Mutations in an antibody Fv modelled against a GNAT family acetyltransferase

The target was a GNAT family acetyltransferase from Gammaproteobacteria, possibly a single domain of it: MTRLWNDLDKDISRKLKVQPELFFVAEVDGNVIASAMAGYDGHRSAIYYLVVSPAYQGRGVGRLLTGHIEEHLASIGCPKLDIHVRSSNKSVLALYHSLGYSVEDTLCAAKRLIPDTIKRGSGFG

The starting Fv, with its heavy chain (HC) and light chain (LC) each numbered sequentially: VH: QVQLQQPGAELVKPGASVKLSCKASGYTDTNTVFNWVKQRPGQGLEWIGNIVLKNGVINYNEKFKRKATLTVDTSSSTAYMQLSSLTSDDSAVYYCVRYNVVTFILDYWGQGTLVTVSA VL: DIVMTQAAPSVSVTPGESVSISCRSSKSRFRIVPLNNIYWFLQRPGQSPQLLIYRVSNRFSGVPDRFSGSGSGTAFTLRISRVEAEDVGVYYCLQHEQLPLTFGAGTKLELK

The two are predicted to dock like this:
């Protein structure tokens, strides 16, 4: 399970400082086998970073975890739940399509506020 | 600065109904879920259910599903709980408790309403 | 339903000393939960409960730092150092990991 989160360390650390109650885990016998982050700002909600341990993939865990998050957000008054996934992640897109999610006719524009290249100042000086 | 205002006491007859209120004041915030909690004299706390101020979505503890009816008036930021078919077992203090959906904390309790069921 | 167990119905402590209050949650084989959503409340005599600790170890605003929470998994502890007369009352743990919300039976703190 440690490897499940190693590639997301920065995002998990930030999420645990912001709305940690929306960081959901699925456990079997006390062991974390899947996790997902959700966000709700009082206006919009979204699921981020749905991850299932390789040993448990294909067993419906992602569907159960998503369903739980849907129920939770509905219970606090959120009327709509977005997903944010890479277009290359075909398996996650198929899961959400099977759960009734559809691509909206809306453009998403983004601006990077912190440049990626600043941390590359390790050129031996 | 958030206050949950509840009436102090209600005296009611067995078999009747009573409608308890809980008004949120000090800060108008549609991001509130009202929770209701029962405490019999000298006893512990039982969660009855909750209701979302913004859209009226309700969750009941199955134990209270046939006893309590939750409603909300969004314009006045007031939650209501109706208790039906009252018996002596319903004599208790009933608290409302705020769940803040921005902070995700059960943070503030009302002062409670003492319901006394007496012939 | 998750059962919250506070094994000690009361504890007695000399003013100025420290005390710990325990709470254990029941556990199912498969569950989906927010990470460690455990609360501690204090109900002083004649008053409504008040929040002390949320998410296991976070003190709520205005709560003195002599109150601290710890724990993980199914075992949780509230520690009160340098106990004062105002700390007398009943302490309840609560889980908000899944519905229905469930409280422990309470632990009454008394001064010797």
């Amino acid at each position: 399970m440690t490897r499940l989160w190693n590639d997301l360390d920065k995002d998990i650390s930030r999420k645990l400082k912001v709305q940690p109650e929306l960081f959901f885990v699925a456990e079997v016998d006390g062991n974390v086998i899947a996790s997902a982050m959700a966000g709700y700002d009082g206006h919009r909600s979204a699921i981020y970073y749905l991850v299932v341990s390789p040993a448990y993939q294909g067993r419906g865990v992602g569907r159960l975890l998503t369903g739980h998050i849907e129920e939770h957000l509905a219970s606090i008054g959120c009327p709509k739940l977005d997903i944010h996934v890479r277009s290359s992640n075909k398996s996650v897109l198929a899961l959400y399509h099977s759960l009734g999610y559809s691509v909206e006719d809306t453009l998403c524009a983004a601006k990077r506020l912190i440049p990626d290249t600043i941390k590359r100042g390790s050129g031996f000086g | 600065q958030v206050q949950l205002q509840q009436p102090g006491a209600e005296l009611v007859k067995p078999g009747a109904s009573v409608k308890l209120s809980c008004k949120a004041s000090g800060y108008t915030d549609t991001n509130t879920v009202f929770n209701w909690v029962k405490q019999r004299p000298g006893q512990g706390l039982e969660w009855i259910g909750n209701i979302v101020l913004k859209n009226g979505v309700i969750n009941y503890n199955e134990k209270f599903k046939r006893k309590a009816t939750l409603t909300v008036d969004t314009s006045s930021s007031t939650a209501y709980m109706q208790l039906s078919s009252l018996t002596s077992d319903d004599s208790a203090v009933y608290y409302c408790v705020r769940y803040n959906v921005v902070t995700f904390i059960l943070d503030y309790w009302g002062q409670g309403t003492l319901v006394t069921v007496s012939a | 339903d998750i059962v919250m167990t506070q094994a000690a119905p009361s504890v007695s402590v000399t003013p100025g000393e420290s005390v710990s209050i325990s709470c254990r949650s029941s556990k199912s084989r498969f569950r989906i939960v927010p990470l460690n959503n455990i609360y501690w409340f204090l109900q002083r005599p004649g008053q409504s409960p008040q929040l002390l600790i949320y998410r296991v170890s976070n003190r709520f605003s205005g709560v003195p730092d002599r109150f601290s929470g710890s724990g993980s998994g199914t075992a949780f502890t509230l520690r009160i150092s340098r106990v004062e007369a105002e700390d007398v009352g009943v302490y309840y743990c609560l889980q908000h990991e899944q519905l229905p919300l469930t409280f422990g039976a309470g632990t009454k703190l008394e001064l010797k």

However plausible, all structures and binding effects reported here are predictions, not measurements.

The first step changed HC valine 57 to phenylalanine, LC phenylalanine 30 to leucine and LC arginine 55 to asparagine. The starting design could not be placed reliably on the target, so the old residues had no assignable contacts. In the prediction, the mutations appeared detrimental to binding. The variant's placement was also uncertain, and the start remained the working design.

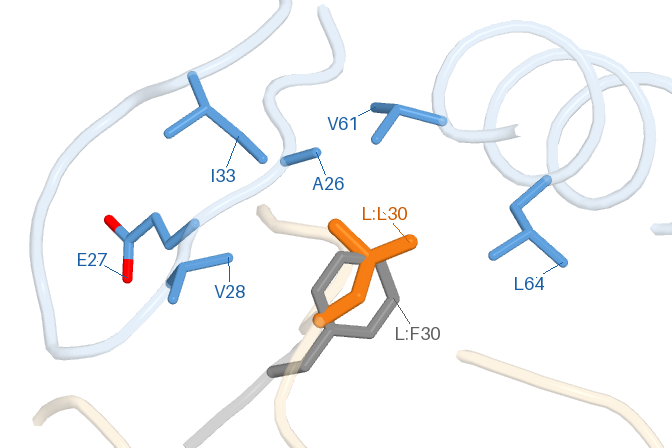
LC phenylalanine 30 to leucine near target Ala26, Val28 and Leu64, with the old side chain gray, the new one orange and target residues blue. Each close-up shows one of several predicted models, with close polar atoms joined by dashes; a bond that most other predictions lack is treated as absent in the text.

The second step changed HC asparagine 59 to leucine, LC arginine 29 to asparagine and LC arginine 31 to lysine, again with no known contacts. Weaker binding was computed, and the set was dropped. It removed a positive charge from CDR-L1, but without a dependable complex the cause was unclear.

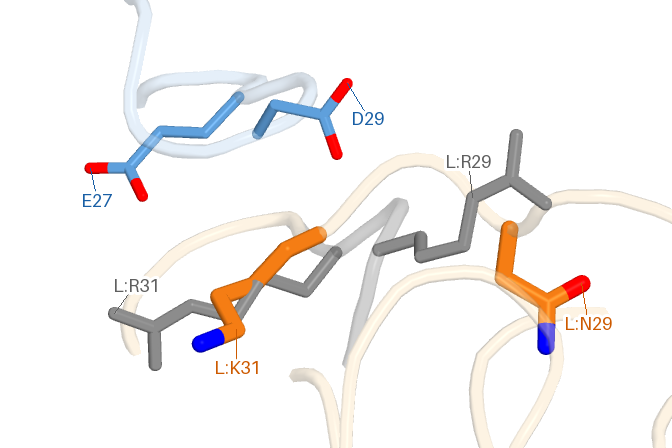
LC arginine 31 to lysine and arginine 29 to asparagine, with target Glu27 and Asp29.

Next, HC lysine 54 to asparagine was paired with LC arginine 55 to leucine, neutralizing two basic residues whose partners were unknown. The takeaway was that predicted binding deteriorated. No convincing binding mode emerged, and neither mutation was kept.

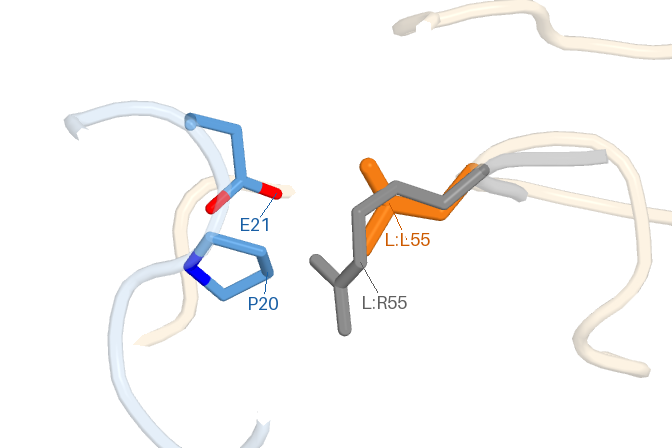
LC arginine 55 to leucine, with target Pro20 and Glu21.

The fourth step made two conservative mutations, HC asparagine 55 to serine and LC arginine 55 to lysine. The pair was predicted to make the Fv bind worse and was discarded. Charge was preserved this time, yet contacts remained unresolved both before and after.

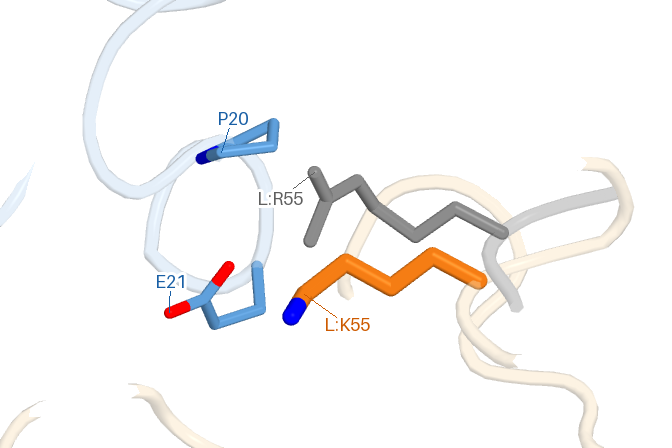
LC arginine 55 to lysine, with target Pro20 and Glu21.

The fifth step changed HC valine 102 to threonine in CDR-H3 and LC arginine 29 to leucine in CDR-L1, neither with a defined partner. The computed consequence was that binding worsened. The complex stayed too uncertain to explain this, and the starting design was retained.

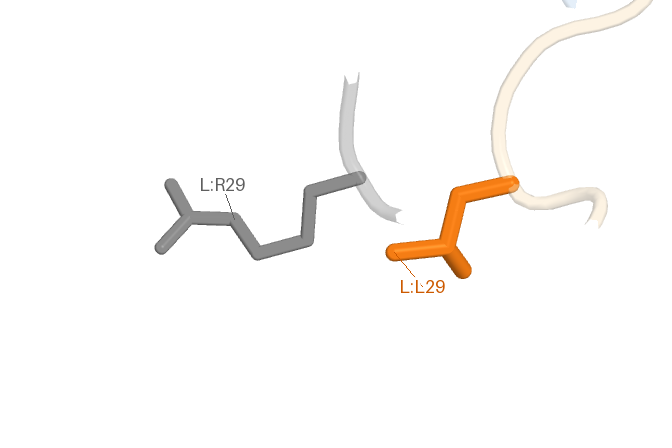
LC arginine 29 to leucine, with the old binder overlaid on the new pose and no target residue near enough to draw.

HC asparagine 31 to tyrosine was then combined with LC arginine 29 to glutamine, still without contacts to go by. For this binder, the pair hindered predicted binding and was set aside. The variant likewise lacked a trustworthy placement.

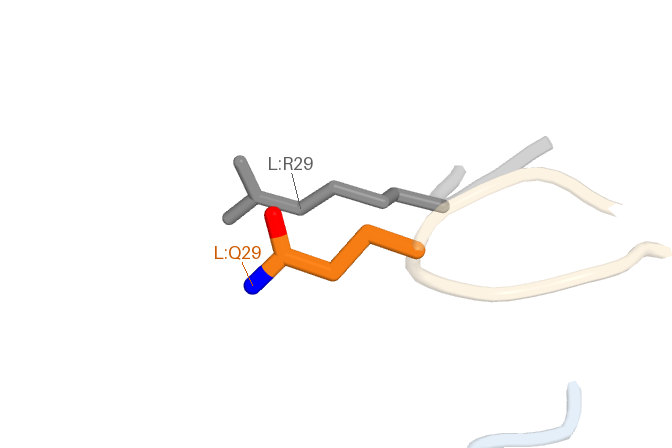
LC arginine 29 to glutamine, with the old binder overlaid on the new pose and no target residue within drawing range.

The seventh step replaced two amides with no established contacts, changing HC asparagine 59 to leucine and LC asparagine 37 to threonine. The mutations appeared unfavorable to modelled binding. No interface could be read from the model, and the working design was unchanged.

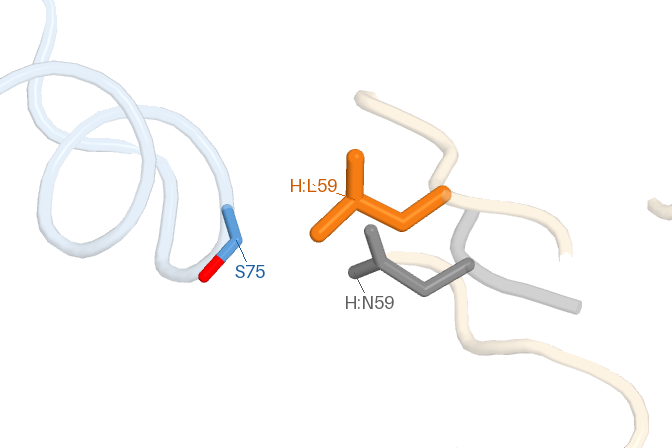
HC asparagine 59 to leucine, with target Ser75.

The eighth step paired HC valine 102 to threonine with LC proline 34 to glycine, both at positions with no known partners. Tighter binding was computed, and this became the working design. The Fv now had a credible placement, in which LC Gly34 grazed target Phe23, Phe24 and His68, while HC Thr102 made no consistent contact. Removing the rigid proline may have let CDR-L1 lie along the target's strand, although neither mutation was tested alone.

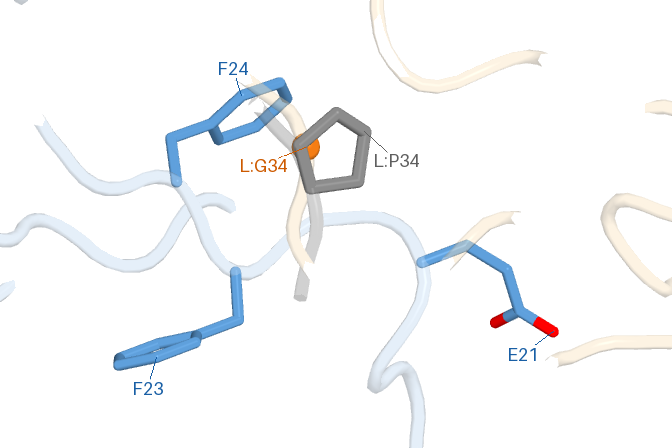
LC proline 34 to glycine, with target Glu21, Phe23 and Phe24.

The ninth step changed HC valine 101 to glutamate and HC threonine 103 to isoleucine. The valine had rested against target Tyr40 and Ile76, and the threonine had only brushed target Glu21. Predicted binding deteriorated sharply, and the pair was rejected. The Fv lost its defined placement, plausibly because a charged carboxylate suited that hydrophobic patch poorly, though the isoleucine may have contributed.

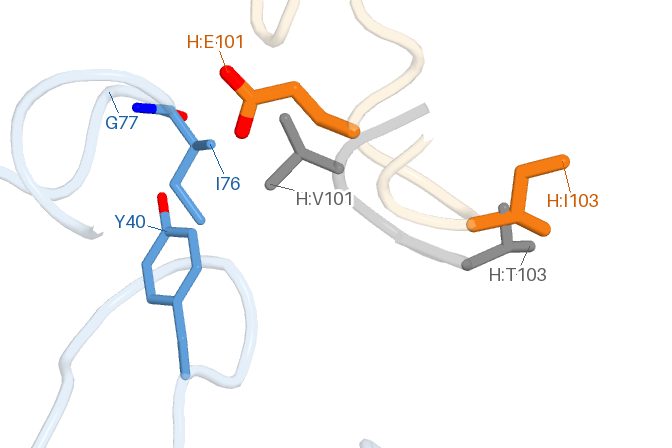
HC valine 101 to glutamate and threonine 103 to isoleucine, with target Tyr40, Ile76 and Gly77.

HC valine 52 to methionine was next combined with LC arginine 31 to asparagine. The valine had packed against target Ile76 and Gly77, and the arginine had lain against target Glu27, forming a salt bridge and a backbone hydrogen bond. The Fv was predicted to bind far worse, so neither was kept. No reliable complex remained. Asparagine could not supply the ion pair, and the longer methionine may have crowded a site that fitted valine.

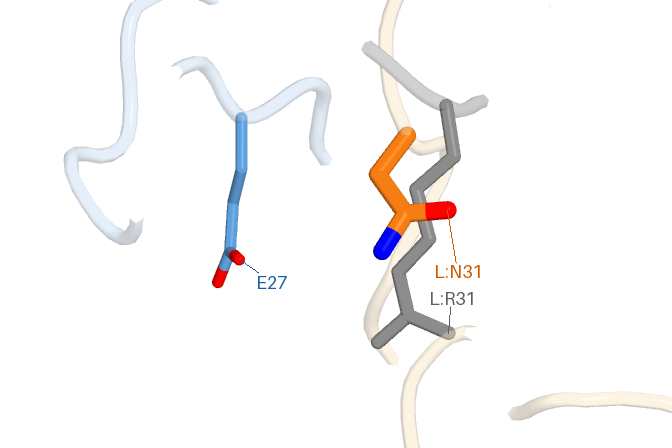
LC arginine 31 to asparagine, with target Glu27.

The eleventh step changed HC asparagine 31 to tyrosine and HC phenylalanine 104 to leucine. The asparagine had no stable contact, whereas the phenylalanine had packed against target Gln19, Glu21, Leu22 and Ile76. Computed binding worsened, and the working design stood. HC Tyr31 reached target Gly42 and hydrogen-bonded to its backbone, while HC Leu104 lost Ile76 but kept the other partners. The added hydrogen bond was evidently not enough, but neither mutation could be singled out as the cause.

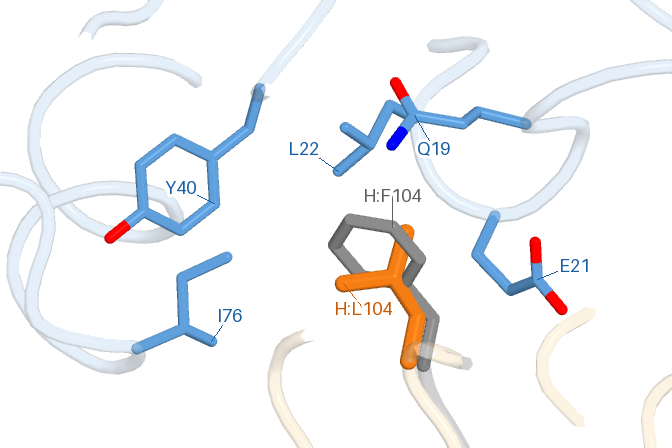
HC phenylalanine 104 to leucine, with target Gln19, Glu21, Leu22, Tyr40 and Ile76.

The twelfth step changed LC valine 33 to glycine and LC glycine 34 to leucine. The valine had made a backbone hydrogen bond with target Val25, and the glycine had lightly touched target Phe23, Phe24 and His68. Together the mutations helped predicted binding and were carried forward. LC Gly33 kept the hydrogen bond, LC Leu34 packed against target Leu22 and Phe24, and LC Leu35 gained target Leu16. The added hydrophobic burial probably outweighed two losses, the contact of HC Phe104 with target Gln19 and the salt bridge from LC Arg55 to target Glu21.

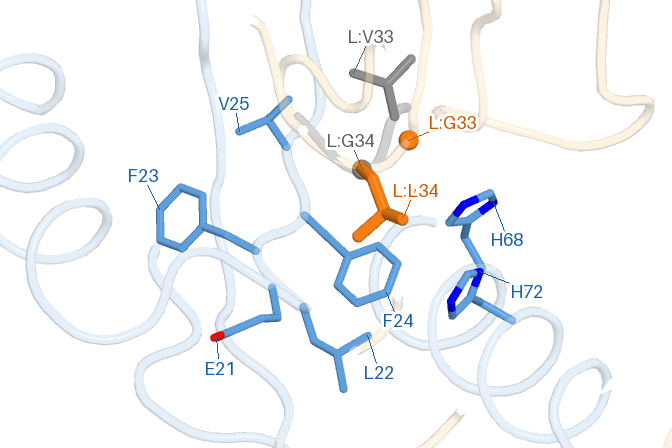
LC glycine 34 to leucine and valine 33 to glycine, with target Leu22, Phe23, Phe24 and Val25.

The following step combined HC asparagine 31 to tyrosine, LC phenylalanine 30 to tryptophan and LC leucine 35 to arginine. The asparagine had skimmed target Gly42, and the phenylalanine had packed against target Val28 and Leu64. The leucine had covered target Leu16, Phe23 and Val25, with a backbone hydrogen bond to Phe23. The set appeared strongly detrimental to predicted binding and was dropped. The placement became uncertain, perhaps because arginine brought charge onto a nonpolar surface or tryptophan was too bulky.

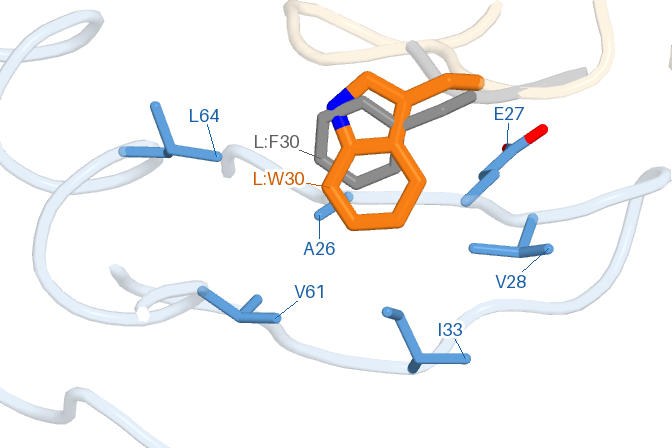
LC phenylalanine 30 to tryptophan, with target Ala26, Val28, Ile33 and Leu64.

The fourteenth step changed HC leucine 53 to histidine and returned LC glycine 33 to valine. The leucine had no lasting contact, and the glycine was backbone-bonded to target Val25. Essentially unaltered binding was computed, and the working design was retained. HC His53 also found no steady partner, LC Val33 kept the hydrogen bond, and LC Leu34 added target Phe23. This suggested that the earlier gain had come mainly from LC Leu34 rather than LC Gly33.

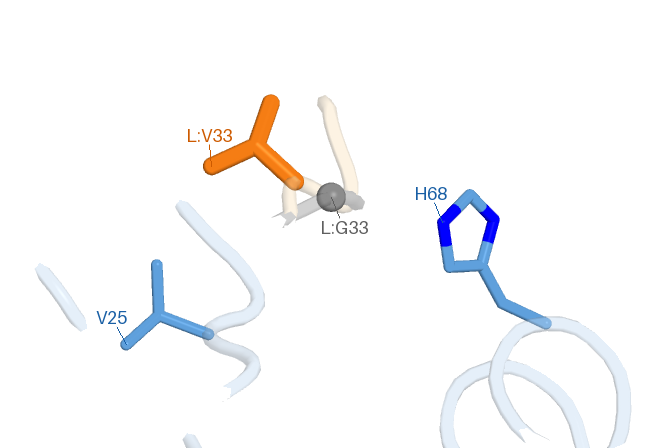
LC glycine 33 to valine, with target Val25 and His68.

The fifteenth step changed HC leucine 53 to histidine, HC phenylalanine 104 to leucine and LC leucine 99 to lysine. HC Leu53 had no steady partner, HC Phe104 had packed against target Glu21, Leu22, Tyr40 and Ile76, and LC Leu99 had just reached target Ser75. Predicted binding improved, and all three entered the working design. HC Leu104 sat against target Pro20 and Leu22, while the other two positions engaged the target no more than before. LC Phe30, Leu35 and Arg55 lost their packing against target Leu64, Leu16 and Glu21, respectively. The contacts did not explain the gain, and HC Leu104 had also been part of an unfavorable pair, so no single mutation could be credited.

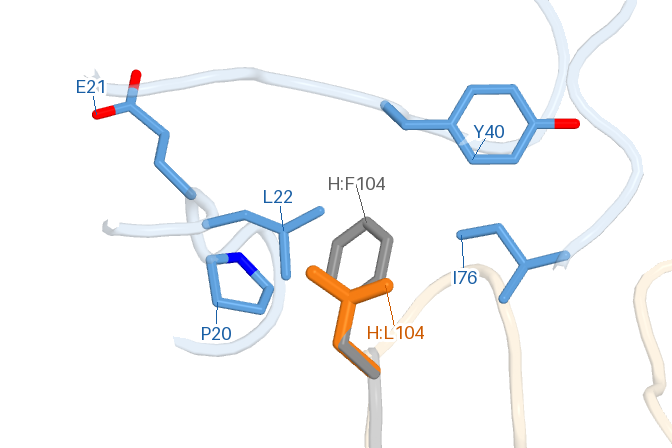
HC phenylalanine 104 to leucine, with target Pro20, Glu21, Leu22, Tyr40 and Ile76.

LC glycine 33 to histidine was then paired with LC leucine 35 to tyrosine. The old residues had made backbone hydrogen bonds to target Val25 and Phe23, respectively, and the leucine had packed against both. The Fv was predicted to bind worse, and the pair was not adopted. Those interactions survived, LC His33 added packing against target Val25, and LC Phe30 regained target Leu64. However, LC Lys27 lost its salt bridge to target Glu27, and LC Arg31 no longer packed against that glutamate. The larger rings may have shifted the loop away from this acidic anchor.

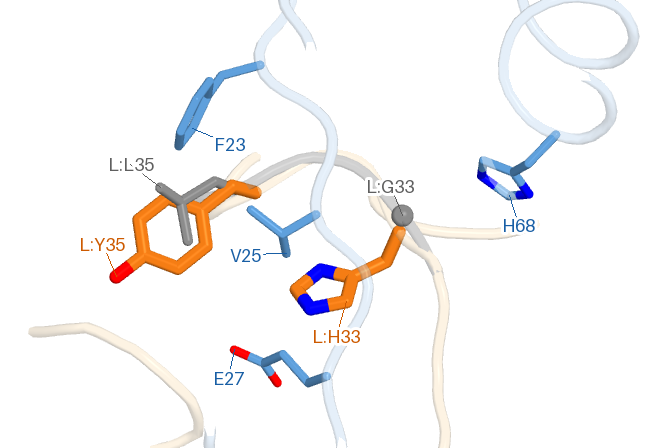
LC leucine 35 to tyrosine and glycine 33 to histidine, with target Phe23, Val25, Glu27 and His68.

The seventeenth step changed LC arginine 29 to isoleucine, LC leucine 35 to arginine and LC arginine 55 to glutamine. LC Arg29 had lain against target Asp29, making a salt bridge and a backbone hydrogen bond. LC Leu35 had held target Phe23 and Val25, and LC Arg55 had rested on target Pro20. Computed binding worsened greatly, and the set was rejected. No dependable complex remained, possibly because an ion pair was removed while charge was again introduced at a hydrophobic site.

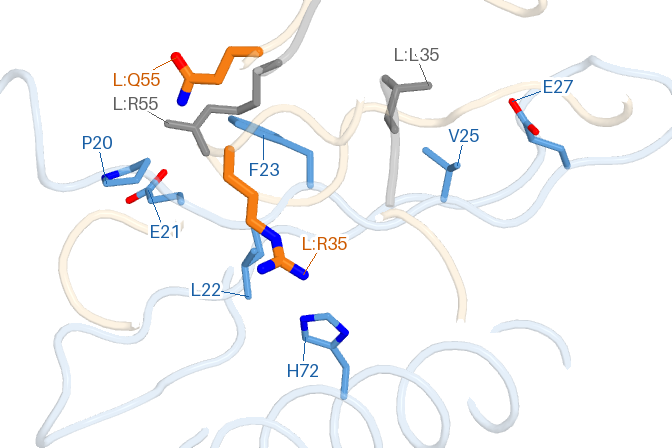
LC leucine 35 to arginine and arginine 55 to glutamine, with the variant overlaid on the earlier design's pose near target Pro20, Phe23 and Val25.

The best design was that of the fifteenth step, carrying HC His53, Thr102 and Leu104 and LC Gly33, Leu34 and Lys99. Its predicted binding was far better than that of the start, although confidence in its interface was only moderate.

Its sequence was: VH: QVQLQQPGAELVKPGASVKLSCKASGYTDTNTVFNWVKQRPGQGLEWIGNIVHKNGVINYNEKFKRKATLTVDTSSSTAYMQLSSLTSDDSAVYYCVRYNVTTLILDYWGQGTLVTVSA VL: DIVMTQAAPSVSVTPGESVSISCRSSKSRFRIGLLNNIYWFLQRPGQSPQLLIYRVSNRFSGVPDRFSGSGSGTAFTLRISRVEAEDVGVYYCLQHEQKPLTFGAGTKLELK

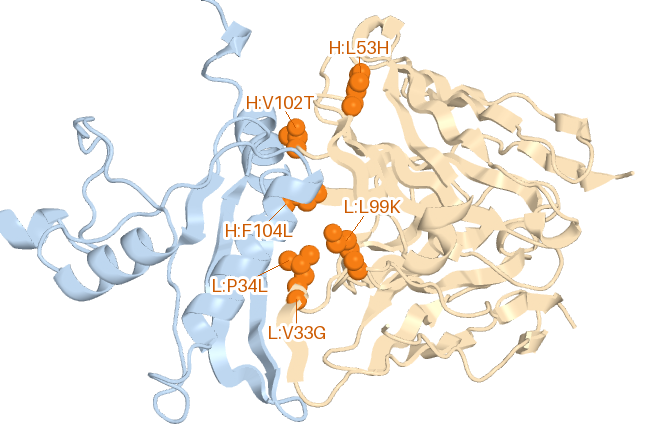
The final complex, with the target pale blue, the binder pale orange and side chains differing from the start as orange spheres.

Overall, the predictions favored a CDR-L1 running along the target strand, with backbone hydrogen bonds from LC positions 29, 31, 33 and 35 to target Asp29, Glu27, Val25 and Phe23. One end called for positive charge, with LC Lys27 and Arg31 pairing with target Glu27 and LC Arg29 with target Asp29. The rest called for nonpolar side chains: LC Phe30 on target Val28, LC Ile32 among target Ala26, Leu64, Leu65 and His68, and leucines at LC 34 and 35 over target Leu22 through Val25. Either glycine or valine served at LC 33.

On the heavy chain, the models favored compact hydrophobic residues, with HC Val33 and Val52 joining HC Tyr99 around target Ile76, HC Val57 on target Ser75, HC Val101 on target Tyr40, and HC Leu104 on target Pro20 and Leu22. Polar HC Lys54 and Asn59 hydrogen-bonded to the backbone of target Gly42 and Ser75, respectively. The predictions argued against charge at HC 101 or LC 35, loss of the arginines at LC 29 and 31, larger rings at LC 30, 33 and 35, and proline at LC 34, although each was examined only alongside other mutations.